Single replacements in an antibody Fv modelled against SMC-Scp complex subunit ScpB

Target, ScpB from Bacillales (residues cited without a prefix): MDKETLFERIETMIHSSTKRPKHTALSTVKIADLFGVTPKEVEETLHELVSEGRLQKSKLTEPPHSEIYLLP

Starting Fv (heavy chain H:, light chain L:, each numbered sequentially): VH: QVQLVQSGAEVKKPGSSVKVSCKAFGGNFIRLLISWVRQAPGQGLEWMGRIIARFGSTNYAQKFQGRVTLIADKSTNTAYMELSSLRSEDTAVYYCAGLPLGGSEGKRVIWGQGTMVTVSS VL: DIQMTQSPSSLSASVGDRVTITCRASQGISSYLAWYQQKPEKAPKSLIYAASSLLSGVPSRFSGSGSGTDFTLTISSLQPEDFATYYCQQYYSNPLTFGGGTKVEIK

Predicted starting complex, target first:
């Protein structure tokens, strides 16, 4: 899938956040539908972005401890 | 291929401030995440903070909160680190380190050559 | 803040030796761990990211492993140009933090 287009979309979502620190939740299923790919391919691409230090992945401290993404 | 060039060595008195520059050449400055890392003589590396050049957003290590200011000047492709209320313990080499956010070969960090700041009474 | 404990702080080795350096995080950092090499009076240089991914141009004698809290950098056959100080760095969360360094010296 187009990793750079995905990153730019996520970057914009994070920057537009009103939360502090700025972050966003992501649905791999919704992203997969949007890009015409499988959810596994989305997961692998997100893993690459985090591994490259271009995103950080975390969990909210409150239940249900949803996964969130931040700019590093 | 981006290159980071830092300002020259500085000698400062306790209580003063220093402003180190880090100019980007041959790359896209606005797409950089720029970290500042210092190293006291004979010691290890210490992360001070970072600035995302596109947004000007900063994150500082708690140890430096209130004393460090990071600036990204898009018009000159230059980042600055200002450290105030200097003390002898701030004697160190100061590095800027850039990570391209706009695509790269893994997590390849580009380092400036370092700037020696000496704080002596 | 996540503390990174690196060991040993220094070691002496001969050309051709296998060298192992360890790095331990005070809490889980998944695999978001980088390794840097620094020679005297030089800026650090990226070697490894994501615990085990070699950057292009880094010799294949360097390898990294681990996840969670325990990480290892291995040099399979030490070369003269490998005498340097090595640092790990977690990039799981801010503030980013480095290990204390391991100085690899000629025996």
């Amino acid at each position: 899938m187009d990793k750079e287009t995905l990153f730019e979309r996520i970057e914009t979502m994070i920057h537009s956040s009103t939360k502090r620190p700025k972050h966003t939740a992501l649905s791999t299923v919704k992203i997969a539908d949007l890009f015409g790919v499988t959810p596994k391919e989305v997961e692998e691409t997100l893993h690459e972005l985090v591994s490259e230090g271009r995103l950080q992945k975390s969990k909210l401290t409150e239940p249900p401890h949803s996964e969130i993404y931040l700019l590093p | 291929q981006v290159q980071l060039v830092q300002s020259g060595a500085e000698v400062k008195k306790p209580g003063s401030s220093v402003k180190v520059s880090c100019k980007a050449f041959g790359g896209n400055f606005i797409r950089l995440l720029i970290s500042w890392v210092r190293q006291a003589p004979g010691q290890g590396l210490e992360w001070m903070g970072r600035i995302i050049a596109r947004f000007g957003s900063t994150n500082y290590a708690q140890k430096f909160q209130g004393r460090v200011t990071l600036i990204a000047d898009k018009s000159t492709n230059t980042a600055y680190m200002e450290l105030s209320s200097l003390r002898s313990e701030d004697t160190a080499v100061y590095y800027c380190a850039g990570l391209p956010l706009g695509g790269s070969e893994g997590k390849r960090v580009i380092w400036g050559q370092g700037t020696m700041v000496t704080v002596s009474s | 803040d996540i503390q990174m404990t690196q060991s040993p702080s220094s070691l002496s080795a001969s050309v051709g030796d296998r060298v192992t350096i360890t790095c331990r995080a005070s809490q889980g950092i998944s695999s978001y761990l980088a390794w840097y090499q620094q020679k005297p009076e030089k800026a650090p240089k990226s070697l490894i990211y994501a615990a085990s991914s070699l950057l292009s141009g880094v010799p294949s004698r360097f390898s990294g492993s681990g996840s969670g809290t325990d990480f290892t950098l291995t040099i399979s056959s030490l070369q003269p140009e490998d005498f340097a100080t090595y640092y790990c760095q977690q990039y799981y969360s801010n503030p980013l933090t480095f290990g204390g360094g391991t100085k690899v010296e000629i025996k």

All structures and outcomes come from comparing computed models of the complex, and none was measured.

1. The first round made the replacement L:Y32I in CDR-L1, where the tyrosine packed against Val50 and Ser51. Predicted affinity fell relative to the starting design, the first incumbent. The Fv adopted a different pose, with the isoleucine against Arg9 and Thr12. A branched, wholly nonpolar side chain may have been a poor match for the original site.

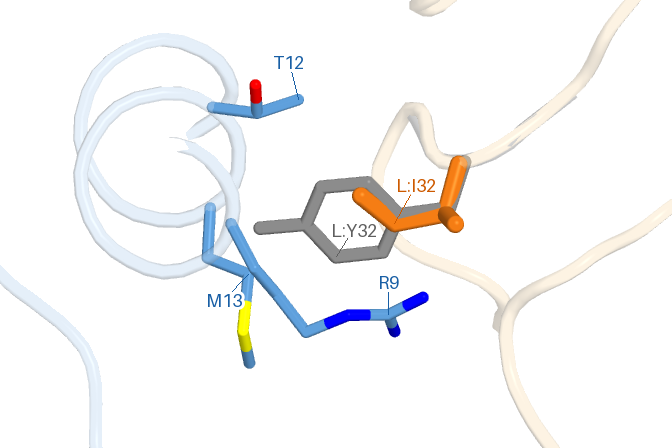
L:Y32I near Arg9, Thr12 and Met13, with the old binder laid onto the new pose (old side chain gray, new orange, target residues blue). Throughout, dashed lines are the polar contacts of just the one model drawn; the discussion ignores those that don't recur across predictions.

2. L:Y49H altered a framework tyrosine lying against Ser51 and Glu52. The variant was far inferior by the score and could not be placed confidently on the target. The smaller, more polar histidine probably could not cover this helix end as the tyrosine had.

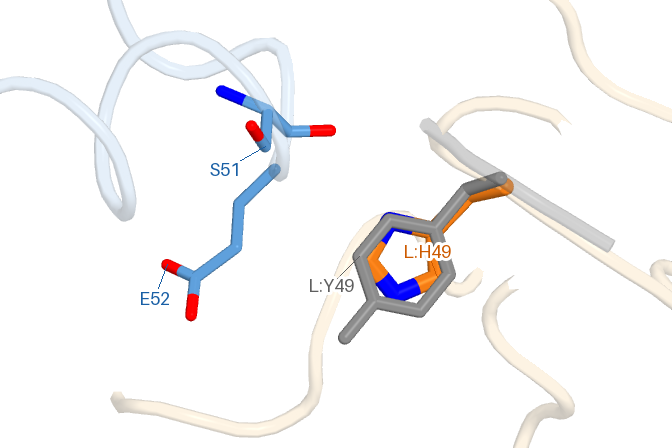
L:Y49H with Ser51 and Glu52.

3. H:L101N replaced a CDR-H3 leucine that packed against Phe7 and Arg54 and hydrogen-bonded to Arg54 through its own backbone. Predicted affinity fell sharply, and no reliable pose emerged. Asparagine could in principle keep the backbone bond, so the likelier loss was nonpolar contact with the Phe7 ring and the aliphatic stem of Arg54.

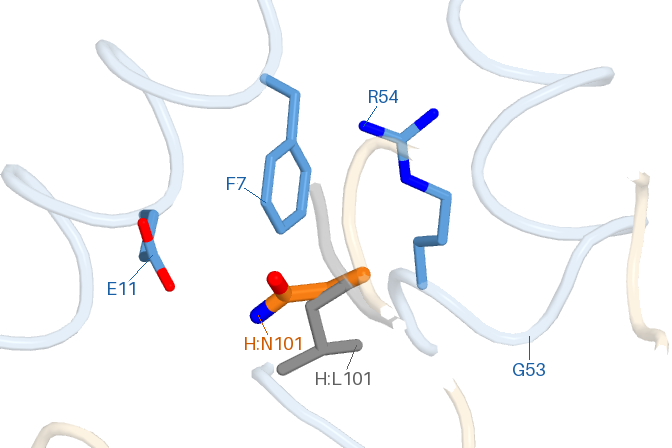
H:L101N laid onto the earlier pose, with Phe7, Glu11, Gly53 and Arg54.

4. In the same loop, H:L99T exchanged a leucine resting on Gly53. The result was a large drop in predicted affinity, with the binding mode left uncertain. Threonine is shorter and branches near the backbone, and may have filled the space poorly or disturbed the loop.

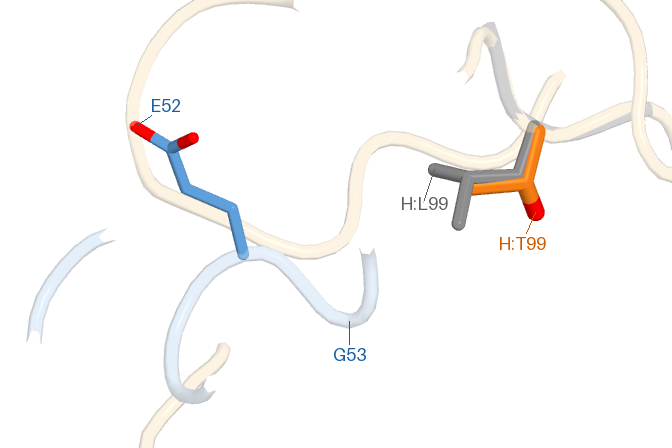
H:L99T laid onto the earlier pose, with Glu52 and Gly53.

5. H:G106K added a side chain to a CDR-H3 glycine that only grazed Glu52. By the score, the variant was much inferior. The lysine likewise only grazed Glu52, forming no salt bridge, while H:Lys107 lost its packing on Gly53 and L:Ala50 its packing on Ser51. The loop may have needed glycine's small size or flexibility to seat these neighbours.

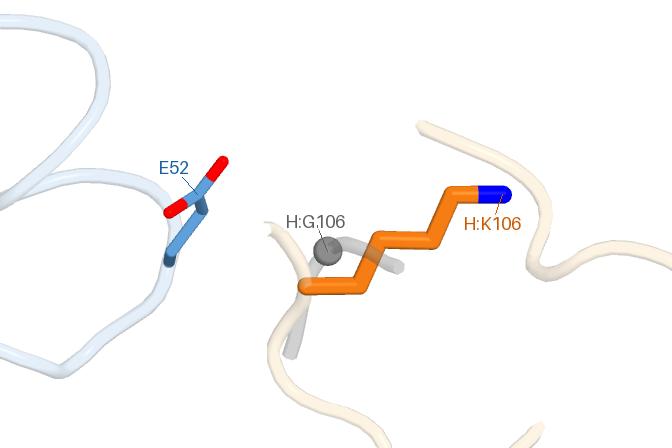
H:G106K with Glu52.

6. H:G102P changed another CDR-H3 glycine, this one in marginal contact with Glu4 and Arg54. Predicted affinity fell steeply, and the model gave no dependable complex. Proline restricts the backbone and removes its amide hydrogen, which plausibly distorted the loop next to H:Leu101.

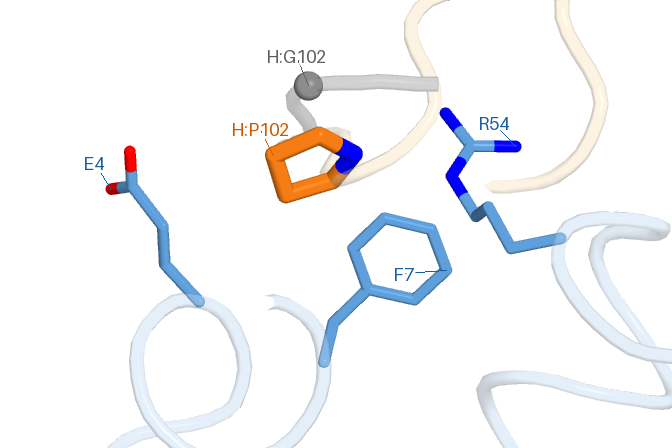
H:G102P with Glu4, Phe7 and Arg54.

7. H:G102Q revisited that glycine at the fringe of Glu4 and Arg54. Predicted affinity rose, and the variant became the incumbent. The glutamine brushed Glu4, Glu8 and Arg54, too lightly for the contacts to explain the gain. A flexible polar residue may suit this charged edge while leaving the backbone freer than proline did.

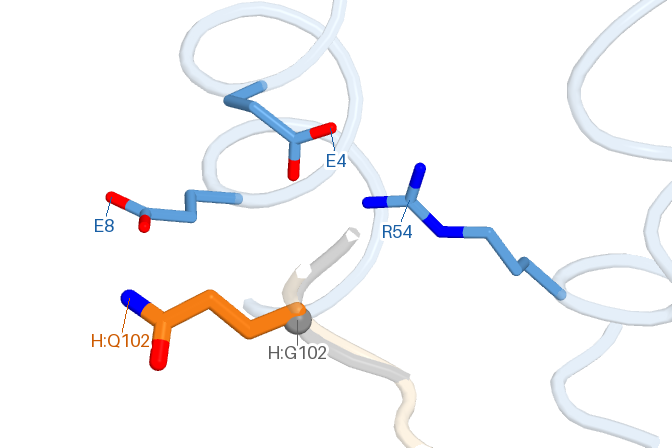
H:G102Q with Glu4, Glu8 and Arg54.

8. With H:Gln102 carried forward, H:L99K again replaced the leucine over Gly53. This design was far inferior to the incumbent by the score and had no well-defined pose. Lysine may have put a charge in a confined space. Together with the threonine result, this suggested a need for leucine's shape or nonpolar character.

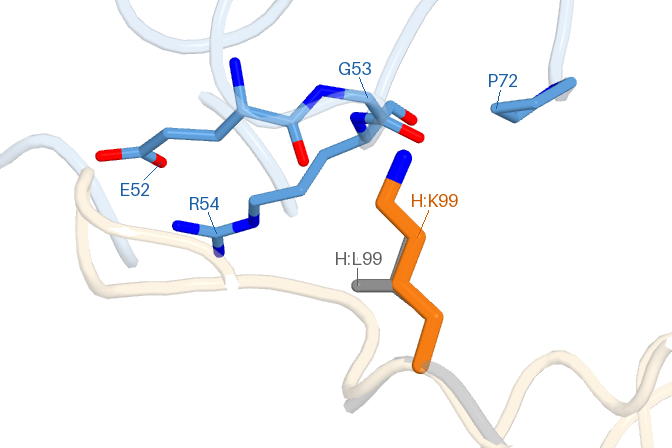
H:L99K laid onto the earlier pose, with Glu52, Gly53, Arg54 and Pro72.

9. H:I52V shortened a CDR-H2 isoleucine that packed against Leu71. Predicted affinity fell by a wide margin. The valine made no persistent target contact, although H:Arg50 gained packing on Pro72. The missing carbon was apparently needed to reach Leu71.

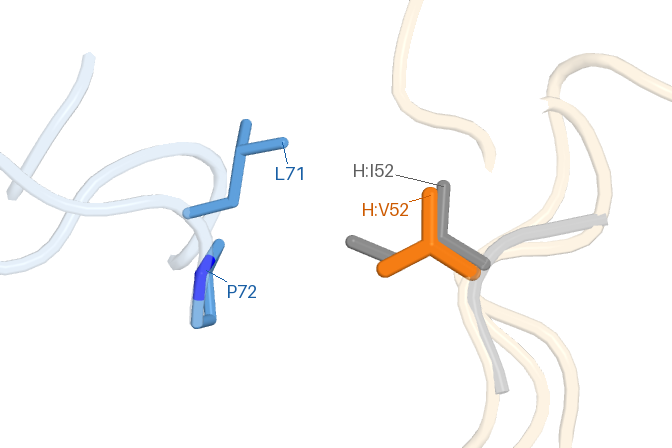
H:I52V with Leu71 and Pro72.

10. H:R31K exchanged the CDR-H1 arginine that formed a salt bridge with Glu11. Predicted affinity was essentially unchanged, and the incumbent stayed. The lysine held no stable contact with the target, while H:Gln102 came to pack on Phe7. Either this bridge contributed little or the new packing offset its loss.

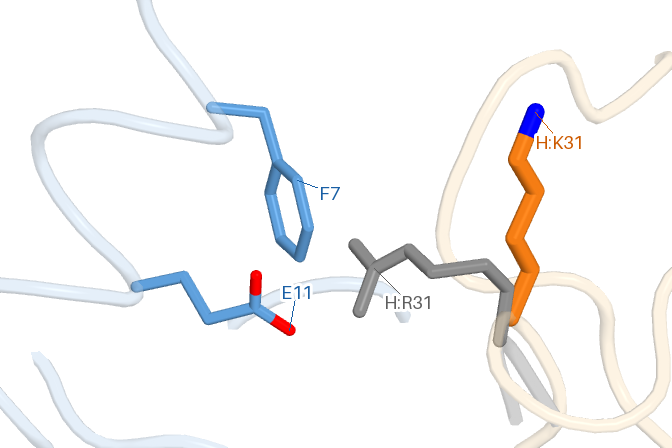
H:R31K with Phe7 and Glu11.

11. L:Y32F removed the hydroxyl from the tyrosine against Val50 and Ser51. The score ranked the variant far inferior. The pose changed, placing the phenylalanine on Arg9, Thr12 and Met13, much as with isoleucine. An aromatic ring alone was thus insufficient, and a wholly nonpolar residue here may have favored that other surface.

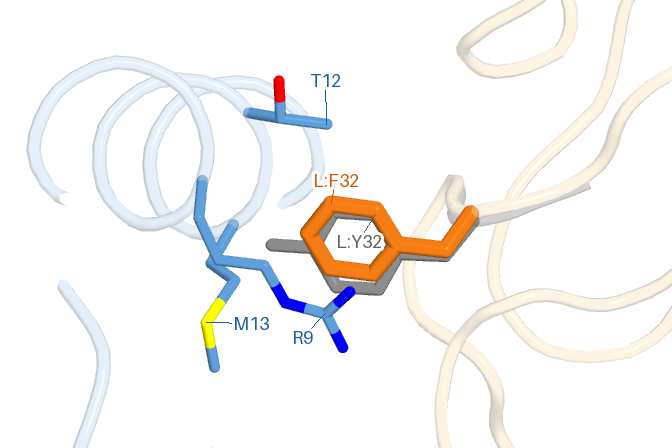
L:Y32F near Arg9, Thr12 and Met13, with the old binder laid onto the new pose.

12. L:Y92S truncated a CDR-L3 tyrosine that made only glancing contact with Gln56 and Lys57. A large fall in predicted affinity followed, and the placement of the Fv became uncertain. Such slight contacts did not account for the loss, though the ring may have supported the loop itself.

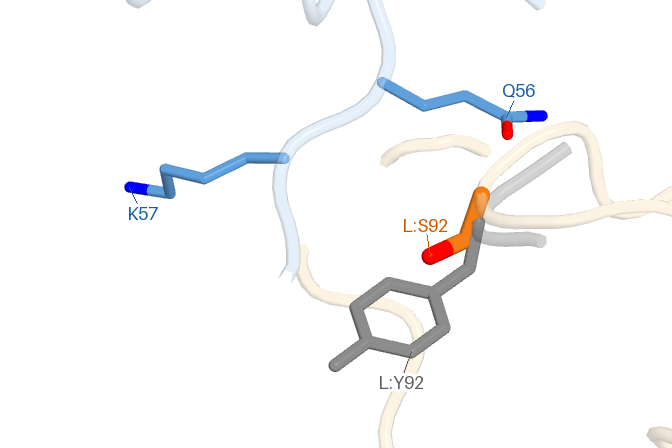
L:Y92S laid onto the earlier pose, with Gln56 and Lys57.

13. H:F55N replaced the CDR-H2 phenylalanine that spanned Glu11, His15 and Leu71. The variant proved much inferior by the score. Asparagine reached only His15, the H:Arg31 salt bridge and the L:Ala50 packing on Ser51 disappeared, and H:Arg50 gained packing on Pro72. A small amide probably could not substitute for the broad nonpolar face of the ring.

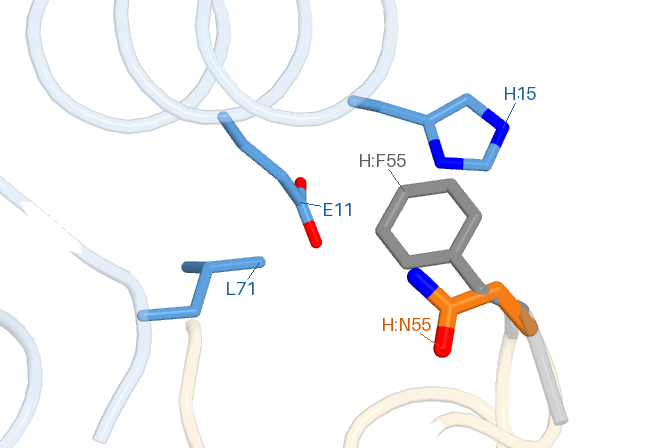
H:F55N with Glu11, His15 and Leu71.

14. In CDR-L3, L:N94R replaced an asparagine hydrogen-bonded to Gln56. The score was about level with that of the incumbent, which was retained. The longer arginine instead hydrogen-bonded to the backbone of Leu71 and Pro72 and packed on Pro72, seemingly trading one polar attachment for another of similar worth.

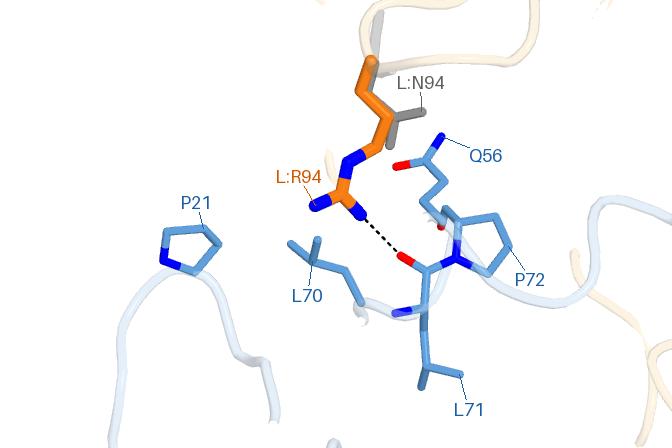
L:N94R with Pro21, Gln56, Leu70, Leu71 and Pro72.

15. H:L33M altered the CDR-H1 leucine packed against Pro72. Predicted affinity fell. Methionine packed on the same proline, so the contacts offered no explanation, although its more flexible chain may have fitted less snugly.

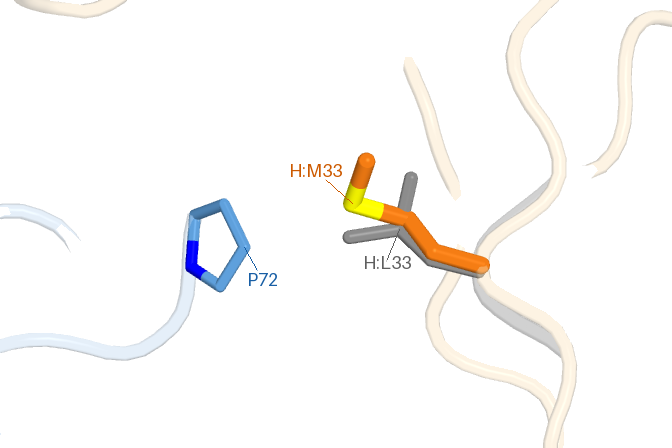
H:L33M with Pro72.

16. L:Y91L replaced a CDR-L3 tyrosine that hydrogen-bonded to the Ser51 backbone and packed on Ser51 and Gly53. It was far inferior by the score, and no trustworthy pose was found. Leucine lacks both the hydroxyl and the flat ring, and either loss could have been responsible.

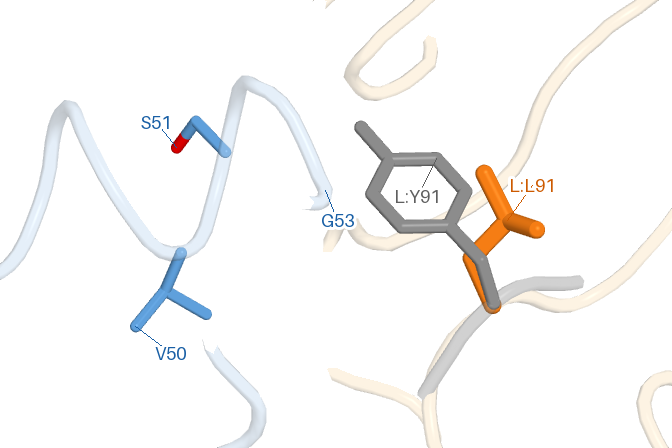
L:Y91L with Val50, Ser51 and Gly53.

17. H:R54I removed the CDR-H2 arginine that was salt-bridged to Glu11. Predicted affinity fell heavily. The isoleucine scarcely reached Glu11, and both the H:Lys107 packing on Gly53 and the L:Asn94 bond to Gln56 were lost. This charge pair appeared to steady the wider interface more than that of H:Arg31 did.

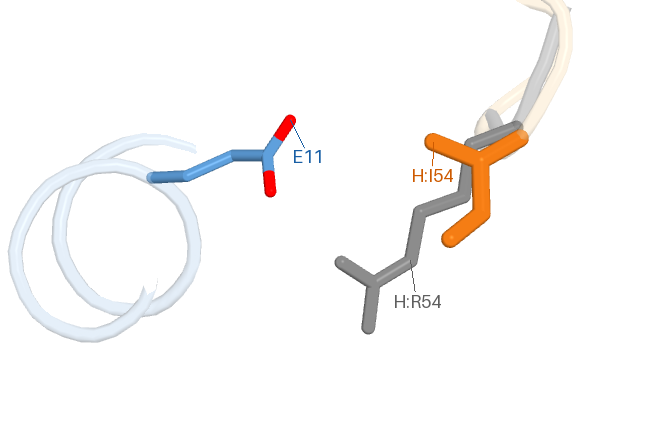
H:R54I with Glu11.

18. L:Y32Q returned to the tyrosine on Val50 and Ser51. The variant was superior by the score and became the incumbent. Glutamine packed on Val50 alone, while H:Arg50 gained packing on Pro72 and H:Leu99 lost its contact with Gly53. These shifts did not clearly explain the gain. Like tyrosine, and unlike isoleucine or phenylalanine, glutamine has a polar tip, which may have helped preserve the original pose.

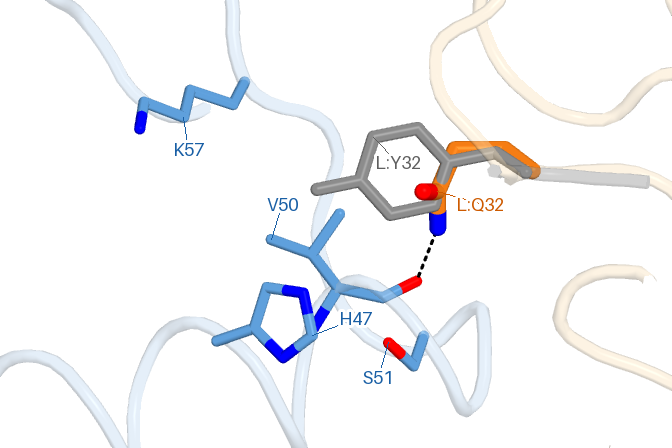
L:Y32Q with His47, Val50, Ser51 and Lys57.

The best design carried H:G102Q and L:Y32Q. It was far superior to the start by the score, and its interface was predicted with confidence. Compared with the start, it also showed hydrogen bonds from the H:Gly103 backbone to Glu4 and from the L:Tyr91 backbone to Gln56, while H:Phe55 no longer packed on Leu71.

Final Fv: VH: QVQLVQSGAEVKKPGSSVKVSCKAFGGNFIRLLISWVRQAPGQGLEWMGRIIARFGSTNYAQKFQGRVTLIADKSTNTAYMELSSLRSEDTAVYYCAGLPLQGSEGKRVIWGQGTMVTVSS VL: DIQMTQSPSSLSASVGDRVTITCRASQGISSQLAWYQQKPEKAPKSLIYAASSLLSGVPSRFSGSGSGTDFTLTISSLQPEDFATYYCQQYYSNPLTFGGGTKVEIK

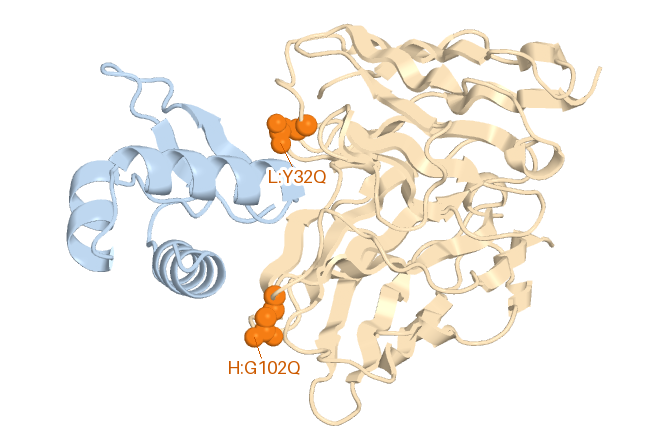
The final complex, with the target pale blue, the binder pale orange and the side chains that differ from the start as orange spheres.

Overall, the predictions favored nonpolar side chains of closely matched shape at H:Leu101 against Phe7 and Arg54, H:Ile52 against Leu71 and H:Leu33 against Pro72, along with leucine at H:99 near Gly53. The helix bearing Glu11 and His15 was best met by the ring of H:Phe55 and the charge of H:Arg54. Around Ser51 to Gly53, the models preferred the tyrosines L:Tyr49 and L:Tyr91, with L:Tyr92 kept alongside. Glutamine was favored at L:32 beside Val50 and at H:102 on the charged edge, while H:31 tolerated lysine and L:94 arginine. The predictions argued against shortening the packing residues or making them polar, wholly nonpolar side chains at L:32, proline at H:102 and lysine in place of H:Gly106.